# Substitutions in a minibinder against a bacterial AraC-type arabinose-binding/dimerisation domain

Target, a bacterial AraC-type arabinose-binding/dimerisation domain-containing protein (possibly one domain of it): MIKVTHLKPEFKDVRGAITRILNEPKIKINAILRITQKPGTIRGNHYHKKDYHWVYCESGKFRYFEKSMKVKSGRVTSVILKPGDLVLSHPHIAHAMEAITDTVFWAITTEKRQQASYEADTVKLDIVGKK

Starting binder, 71 residues: GDQEEMSLGEFFARMTRSALIQGNREGAIAVIDAFLELPDDEAEVRDFLAHLRAKGLDDMARLAEEMRRQQ

The predicted pose of the binder on its target:
């Protein structure tokens, strides 16, 4: 089951609001990516060997897909993410994002986003478990 | 929330559509090929083809049928 955190402002006054997106004081964050995506397109379709990353919806909406690599079933789980929604992608869980509208989202990651490190940590996925 | 389950056939049909939206016909064919290489049963293949047609991708469904016959 995909756990969605619905973020709310922790402080408001006449100037506006402050919303804490991430509260992981003991985890080293090595990259933050702002991603734009056109409706109907899919990004991802992979899993990471070591990386944890959070996916945060800034604007628009998109469908976030997961499949556990521990289960051989032919089913994919998905949820629609809306502005203010946050999910954590765990290592060895395959994921993908399909934009429903023009969408802006952020990926906040624990691994380096140098090309060589990213490719070494990423397994491009046949979601159906091809060897 | 609105958590849903979907078949691999539906997911691959969405990936095929994504490639076509990007103008990447070769990528769409690669997605179809990847699906057809899986250990399958006929119900899963029929499900994939049905989802392609439901998305208005009848040409891709016909191509997938042809590619399967050539396996």
């Amino acid at each position: 089951m995909i756990k969605v955190t619905h973020l709310k402002p922790e402080f408001k006054d006449v100037r506006g609001a402050i919303t804490r997106i991430l509260n992981e004081p003991k985890i080293k964050i090595n990259a933050i990516l702002r991603i734009t995506q056109k409706p109907g397109t899919i990004r991802g379709n992979h899993y990471h060997k070591k990386d944890y990353h959070w996916v945060y919806c800034e604007s628009g909406k998109f469908r976030y897909f997961e499949k556990s690599m521990k289960v051989k079933s032919g089913r994919v789980t998905s949820v629609i993410l809306k502005p203010g929604d946050l999910v954590l992608s765990h290592p060895h869980i395959a994921h993908a994002m399909e934009a429903i509208t023009d969408t802006v989202f952020w990926a906040i990651t624990t691994e380096k986003r140098q090309q060589a490190s990213y490719e070494a940590d990423t397994v491009k996925l046949d979601i159906v478990g091809k060897k | 929330g609105d958590q849903e389950e979907m078949s691999l056939g539906e997911f691959f049909a969405r990936m095929t559509r994504s490639a076509l939206i990007q103008g990447n016909r070769e990528g769409a064919i690669a997605v179809i090929d990847a699906f057809l290489e899986l250990p399958d049963d006929e119900a899963e293949v029929r499900d994939f083809l049905a989802h392609l047609r439901a998305k208005g991708l009848d040409d891709m469904a016909r191509l997938a049928e042809e590619m399967r016959r050539q396996q």

In the starting complex, the binder's short strand 1 pairs with a target strand, Glu4 and Met6 making backbone hydrogen bonds to the target's Ser78 and Val76. Binder helix 1 lies across the target's Phe65 and Ile127 and extends toward its Gly40, Thr41 and Ile42. Helix 2 reaches the target's C-terminal loop at Val128.

Structures and effects alike are computed, so a model's score rather than an experiment decides each outcome. All substitutions are in the binder, and each mutant is built on and compared with the incumbent, the best design up to that point.

## Helix 1 and the paired strand

With p.Phe11Tyr + p.Ser18Asp, predicted binding is reduced, and the mutant has no reliable placement on the target. Phe11 normally sits among the target's Asn45, Phe65, Val76, Ala96 and Ile127, while Ser18 hydrogen-bonds to the backbone of its Ile42. A hydroxyl in the mostly nonpolar pocket or a carboxylate against that backbone could each be costly.

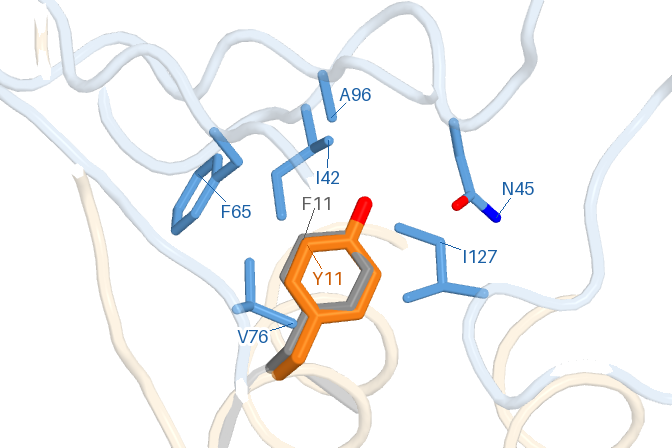
The p.Phe11Tyr site, overlaid on the incumbent's pose near target Phe65, Val76 and Ile127, with the old side chain gray, the new one orange and target residues blue. Only one of the repeated predictions is pictured each time, with dashes for its possible hydrogen bonds; only those that persist from model to model count as bonds in the text.

The predicted effect of p.Ser18Glu + p.Ala34Gln is negative, and the binding mode becomes uncertain. Ala34 has no stable contact to lose, so suspicion falls on position 18, where long, charged glutamate may not fit the space serine occupies against the target's Thr41 and Ile42.

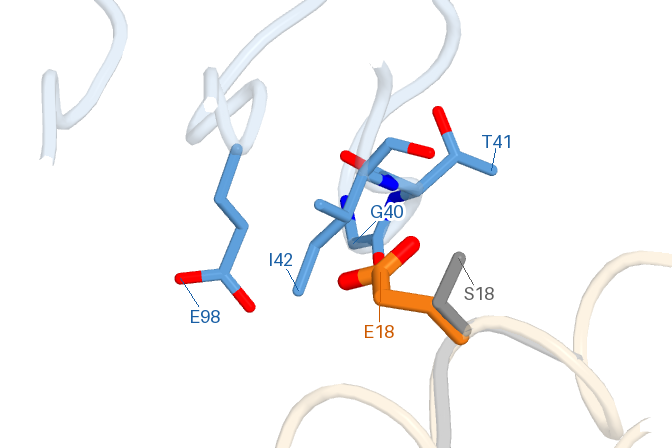
An overlay of p.Ser18Glu on the incumbent's pose, beside target Thr41 and Ile42.

The mutant p.Glu4Val + p.Ile21Ala + p.Asp33Glu + p.Leu38Asn is inferior by the score and is not docked with confidence. Valine cannot keep Glu4's salt bridge to the target's Arg63. Ile21 and Leu38, which rest on the target's Gly40 and Val128, give way to less hydrophobic residues, while Asp33 has no lasting contact. The losses may add up.

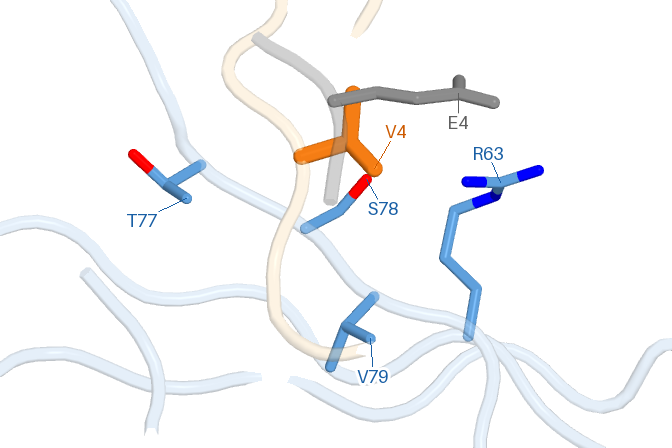
Target Arg63 and Ser78 around p.Glu4Val, overlaid on the incumbent's pose.

## The face toward the target's C-terminal loop

Predicted binding is improved by p.Phe12Thr + p.Ala34Arg, which becomes the incumbent. Phe12 only grazes the target's Asp126, and Thr12 instead grazes its Val128. Arg34 brushes the target's Val128 and Lys130, where alanine had no steady partner. Less bulk at 12 and more reach at 34 may suit this loop, although such faint contacts explain little.

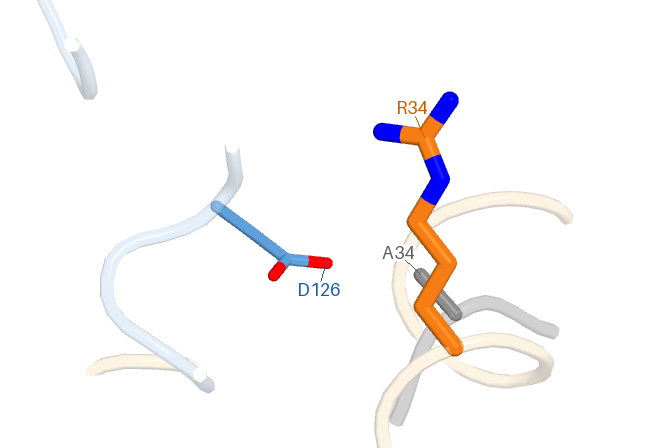
The p.Ala34Arg site with target Asp126.

For p.Met15Leu + p.Asn24Asp + p.Phe35Tyr + p.Leu38Gln, the predicted effect is positive, and all four are carried forward. Leu15 keeps methionine's contact with the target's Ile42 and trades Asn45 for Val128. Tyr35 lies against that same valine, which phenylalanine scarcely reached. Gln38 settles on the target's Gly129, whereas leucine had come to skim Val128 and Lys130. Asp24 remains outside the interface. Closer enclosure of hydrophobic Val128 plausibly helps, but no single substitution can be credited.

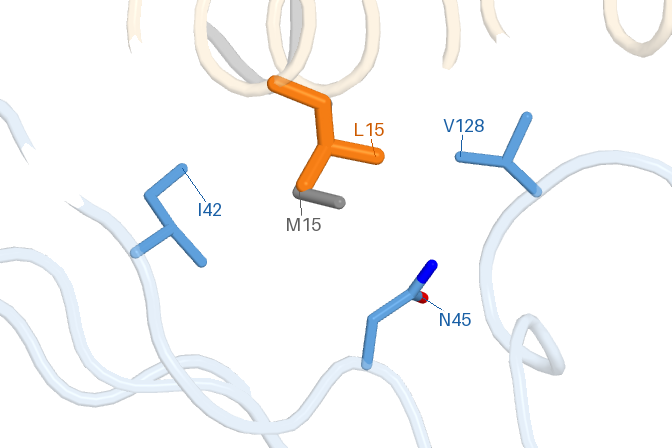
The p.Met15Leu site among target Ile42, Asn45 and Val128.

The combination p.Leu8Ile + p.Arg34Tyr is far inferior by the score, with no dependable pose. In the incumbent, Leu8 contacts the target's Ile127 and Val128, and Arg34 lies along its Leu125. Isoleucine branches nearer the backbone and tyrosine is more rigid than arginine, so either could disturb the fit to the loop.

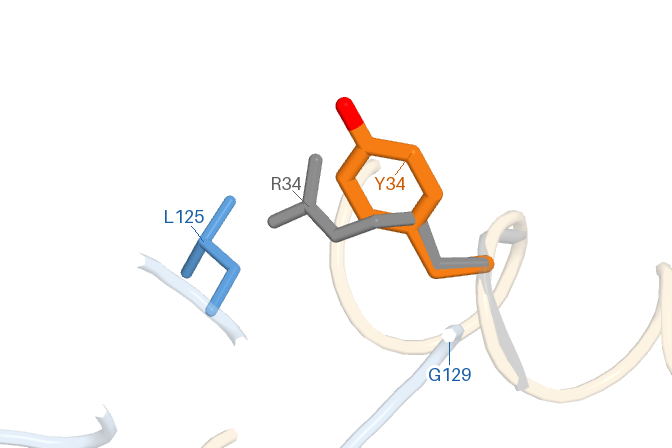
An overlay of p.Arg34Tyr on the incumbent's pose, near target Leu125 and Gly129.

## Strand 1 and the pocket beside target Phe65

Under p.Glu4Lys + p.Glu5Ile + p.Leu8Phe + p.Phe11Leu, predicted binding is sharply reduced and the model cannot settle on a complex. Glu4 and Glu5 form salt bridges with the target's Arg63 and Arg75; lysine reverses one charge and isoleucine removes the other. Swapping leucine and phenylalanine at 8 and 11 preserves hydrophobicity but probably misplaces the bulk against the target's Ile127 and Val128.

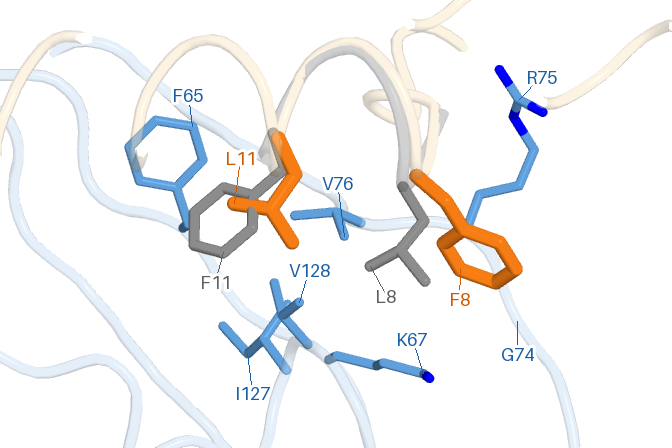
The p.Phe11Leu and p.Leu8Phe sites, overlaid on the incumbent's pose near target Phe65, Val76, Ile127 and Val128.

The pair p.Glu4Ile + p.Gln38Val has a strongly negative predicted effect and leaves the binder's position unresolved. Isoleucine suits strands in general but offers no charge to the target's Arg63. Valine is shorter than glutamine and may fail to reach the target's Gly129.

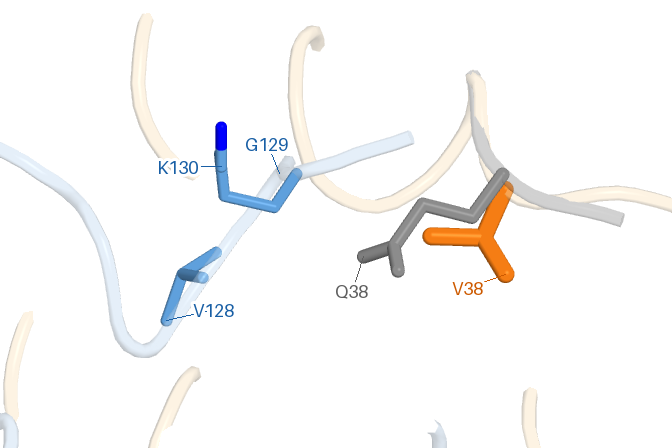
Target Val128, Gly129 and Lys130 beside p.Gln38Val, overlaid on the incumbent's pose.

With p.Asp2Tyr + p.Glu4Met + p.Phe11Ser + p.Ser18Asp, the design is greatly inferior by the score and lacks a credible pose. Asp2 is marginal, just brushing the target's Ser78 and Val79. The other changes remove the charge facing target Arg63, largely empty the pocket beside target Phe65 and put an acid against target Ile42, any of which could matter.

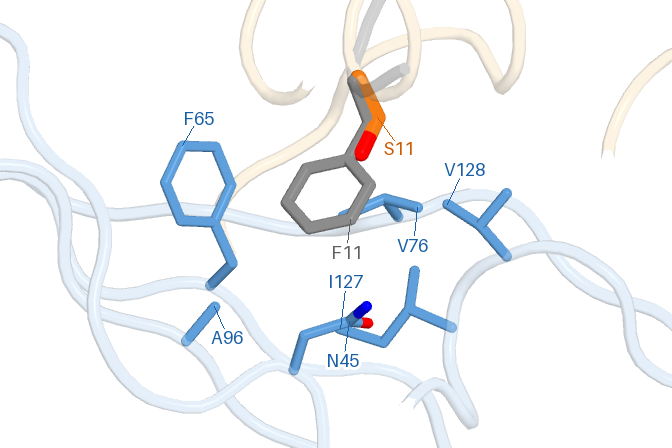
An overlay of p.Phe11Ser on the incumbent's pose, among target Phe65, Val76, Ala96 and Ile127.

## Helix packing around target Val128

Predicted binding is greatly reduced by p.Thr12Phe + p.Phe48Ala. The restored Phe12 contacts the target's Val128, as Thr12 now does, but Leu8 loses the target's Ile127 and Phe11 loses its Val128. Neither residue at 48, in helix 3, has a steady target contact. The ring at 12 may displace the loop, or removing Phe48 may loosen the binder's own fold; this mutant cannot separate the two.

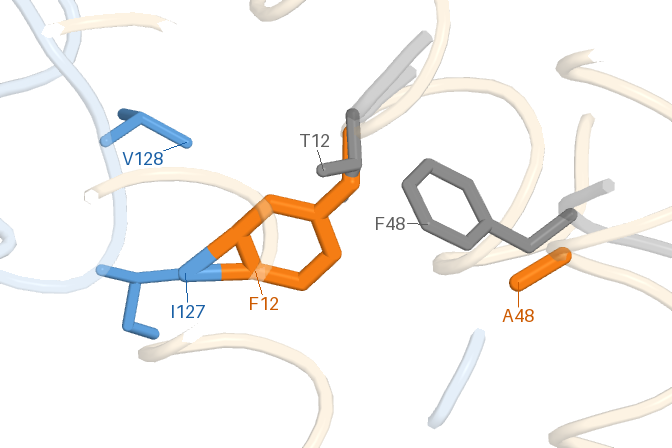
The p.Thr12Phe and p.Phe48Ala sites with target Ile127 and Val128.

The predicted effect of p.Val31Thr + p.Arg34Ala + p.Gln38Leu + p.Arg46Gln is negative. Ala34 gives up arginine's packing on the target's Leu125 and only skims Val128. Leu38 touches the target's Gly129 more lightly than glutamine does, Thr31 loses a faint contact with its Val128, and position 46 stays clear of the interface. Met6 and Phe11 also lose packing on the target's Val76 and Val128, respectively, suggesting that helix 2 helps seat the rest of the binder.

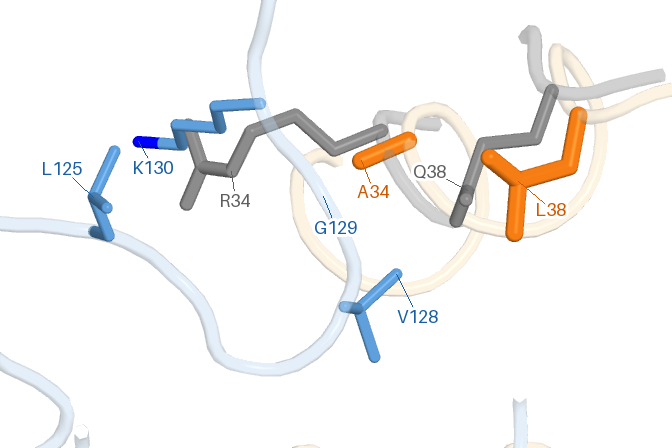
The p.Gln38Leu and p.Arg34Ala sites beside target Leu125, Val128 and Gly129.

## The binder's N terminus and polar contacts of helix 1

For p.Gly1Phe + p.Gln3Arg, predicted binding is much reduced, and no trustworthy complex emerges. Gly1 has no regular partner, but Gln3 lies against the target's Met1 and Ile2 and hydrogen-bonds to the Ile2 backbone. Arginine may be too long to reproduce that bond, though the added ring at position 1 could also interfere.

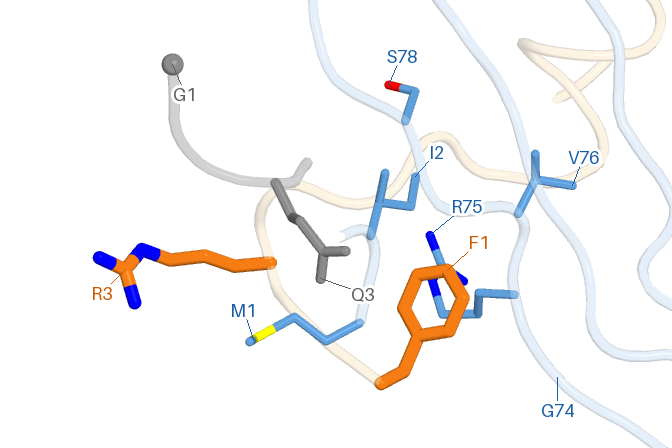
An overlay of p.Gln3Arg and p.Gly1Phe on the incumbent's pose, with target Met1, Ile2 and Ser78.

The mutant p.Met6Tyr + p.Thr12Ile + p.Arg14Asp + p.Gln38His is far inferior by the score, and its docking is uncertain. Tyrosine may crowd the target's Phe65 and Val76, where flexible Met6 fits. Arg14 also covers Phe65 and forms a salt bridge with the target's Glu98, which aspartate would repel. The other two substitutions alter side chains facing the target's Val128 and Gly129.

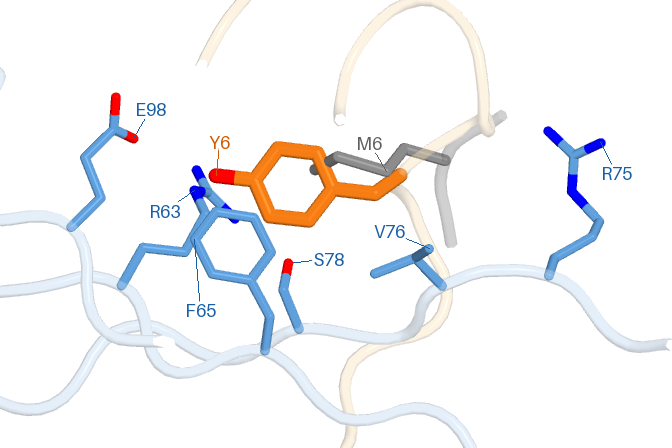
Target Arg63, Phe65 and Val76 around p.Met6Tyr, overlaid on the incumbent's pose.

Although mostly conservative, p.Glu4Asp + p.Arg14Ser + p.Ser18Thr + p.Gln22Asn has a large negative predicted effect and gives no convincing pose. Asp4 keeps the charge but may fall short of the target's Arg63, and Thr18 adds a methyl group near its Ile42. Ser14 removes Arg14's unfavorable proximity to Arg63, but also its salt bridge to target Glu98 and its cover for target Phe65. Gln22 has only a glancing contact with target Thr41 to lose.

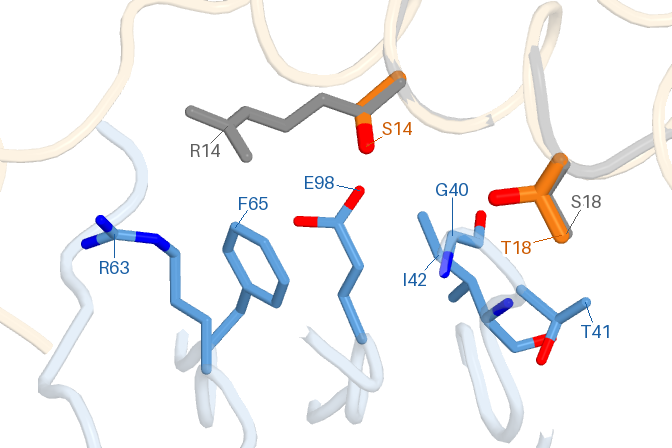
The p.Arg14Ser and p.Ser18Thr sites, overlaid on the incumbent's pose near target Ile42, Phe65 and Glu98.

With p.Ser18Gln + p.Arg34Ala, predicted binding is strongly reduced and the placement is unreliable. Alanine lacks arginine's reach toward the target's Leu125. Glutamine is neutral, so if position 18 contributes, the problem beside the target's Ile42 is likely to involve size and not charge alone.

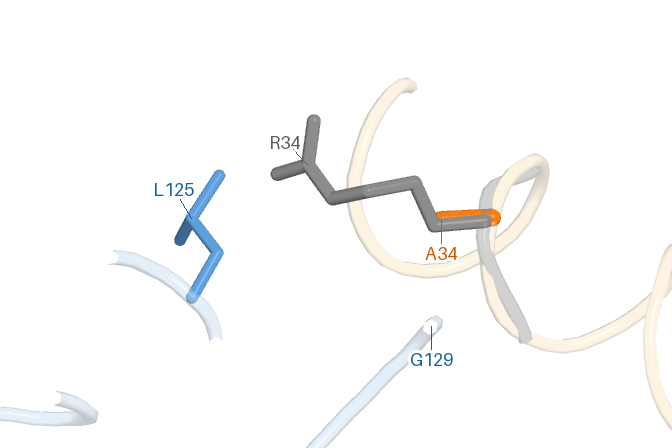
An overlay of p.Arg34Ala on the incumbent's pose, with target Leu125 and Gly129.

## The central pocket and its margins

The pair p.Glu4Met + p.Phe11Leu is far inferior by the score. Met4 keeps the backbone hydrogen bond to the target's Ser78 but loses the salt bridge to its Arg63. Leu11 still meets the target's Phe65, Val76 and Ile127, but no longer Ala96 or Val128. Leu8 and Gln38 lose the target's Ile127 and Gly129, respectively, while Ile21 gains its Thr41. Strand pairing and a smaller hydrophobic residue apparently cannot replace the charge and the ring together.

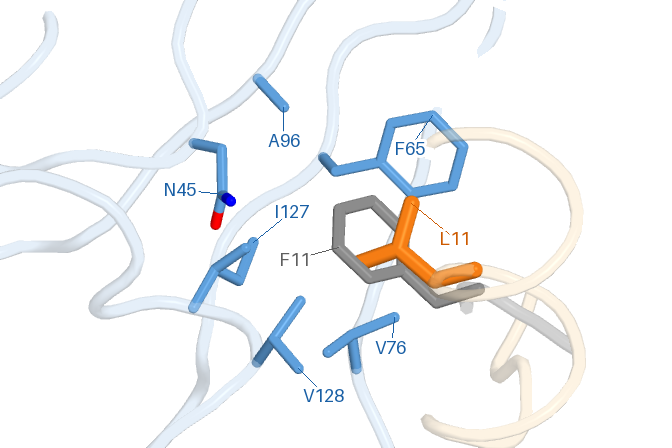
The p.Phe11Leu site among target Phe65, Val76, Ala96, Ile127 and Val128.

Predicted binding is improved with p.Ser7Thr + p.Glu37Lys, the new incumbent. A light contact at position 7 shifts from the target's Arg75 to its Gly74. Lys37 just reaches the target's Lys131, where glutamate had no steady contact, and Leu15 gains the target's Asn45. Threonine's preference for strands may help, but the contacts do not clearly explain the gain, particularly with one lysine approaching another.

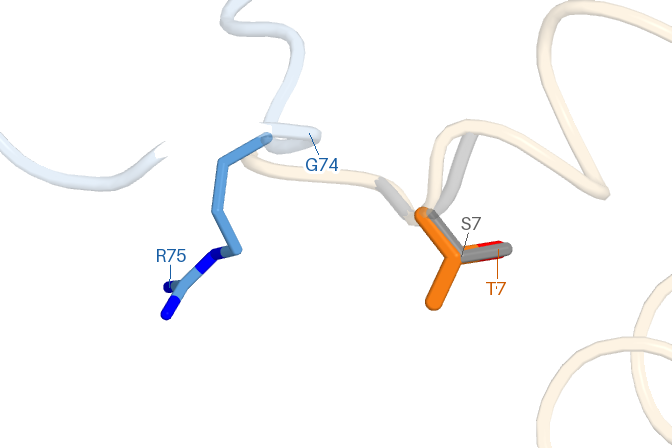
The p.Ser7Thr site beside target Gly74 and Arg75.

The predicted effect of p.Glu4Arg + p.Phe11Lys + p.Gln22Leu + p.Gln38Lys is strongly negative, with no well-defined complex. Arg4 would face the target's Arg63, and Lys11 would put a charge in the hydrophobic pocket. In this incumbent, Gln38 hydrogen-bonds to the backbone of the target's Gly129 and rests against its Lys131, which lysine could repel. Gln22, at the edge of target Thr41, probably matters less.

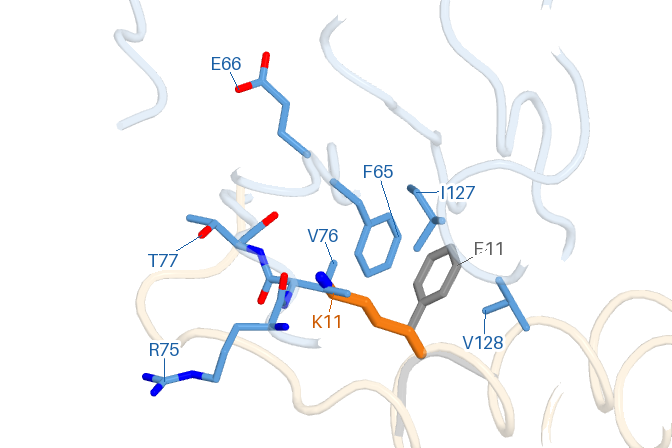
An overlay of p.Phe11Lys on the incumbent's pose, near target Phe65, Val76, Ile127 and Val128.

## The final design and what the site favors

The best design overall carries p.Ser7Thr + p.Phe12Thr + p.Met15Leu + p.Asn24Asp + p.Ala34Arg + p.Phe35Tyr + p.Glu37Lys + p.Leu38Gln. Its predicted binding is greatly improved over the start, and its interface is modelled with confidence.

Final sequence: GDQEEMTLGEFTARLTRSALIQGDREGAIAVIDRYLKQPDDEAEVRDFLAHLRAKGLDDMARLAEEMRRQQ

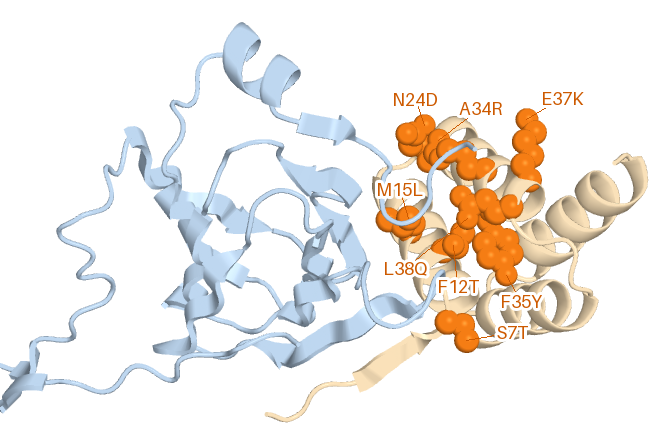
The whole final complex, with the target pale blue, the binder pale orange and side chains that differ from the start shown as orange spheres.

Because every mutant combines substitutions, the preferences at individual positions are inferences. Along the paired strand, the predictions favor glutamates at binder positions 4 and 5 opposite the target's Arg63 and Arg75, with Gln3 bonding to the target's N-terminal backbone and flexible, nonpolar Met6 on its Phe65 and Val76. In helix 1 they favor phenylalanine at 11 filling the pocket, flanked by leucines at 8 and 15, arginines at 14 and 17 paired with the target's Glu98, and a small hydrogen-bonding serine at 18 against its Ile42.

The gains accompany changes mostly facing the target's C-terminal loop. Here the predictions favor compact Thr12, long Arg34 lying over the target's Leu125 and Val128, and a glutamine at 38 able to bond to the backbone of its Gly129. They argue against removing or reversing the charges at 4 and 14, putting a smaller or more polar residue at 11, enlarging 18, or stripping Phe48 from the binder even though it makes no steady contact with the target.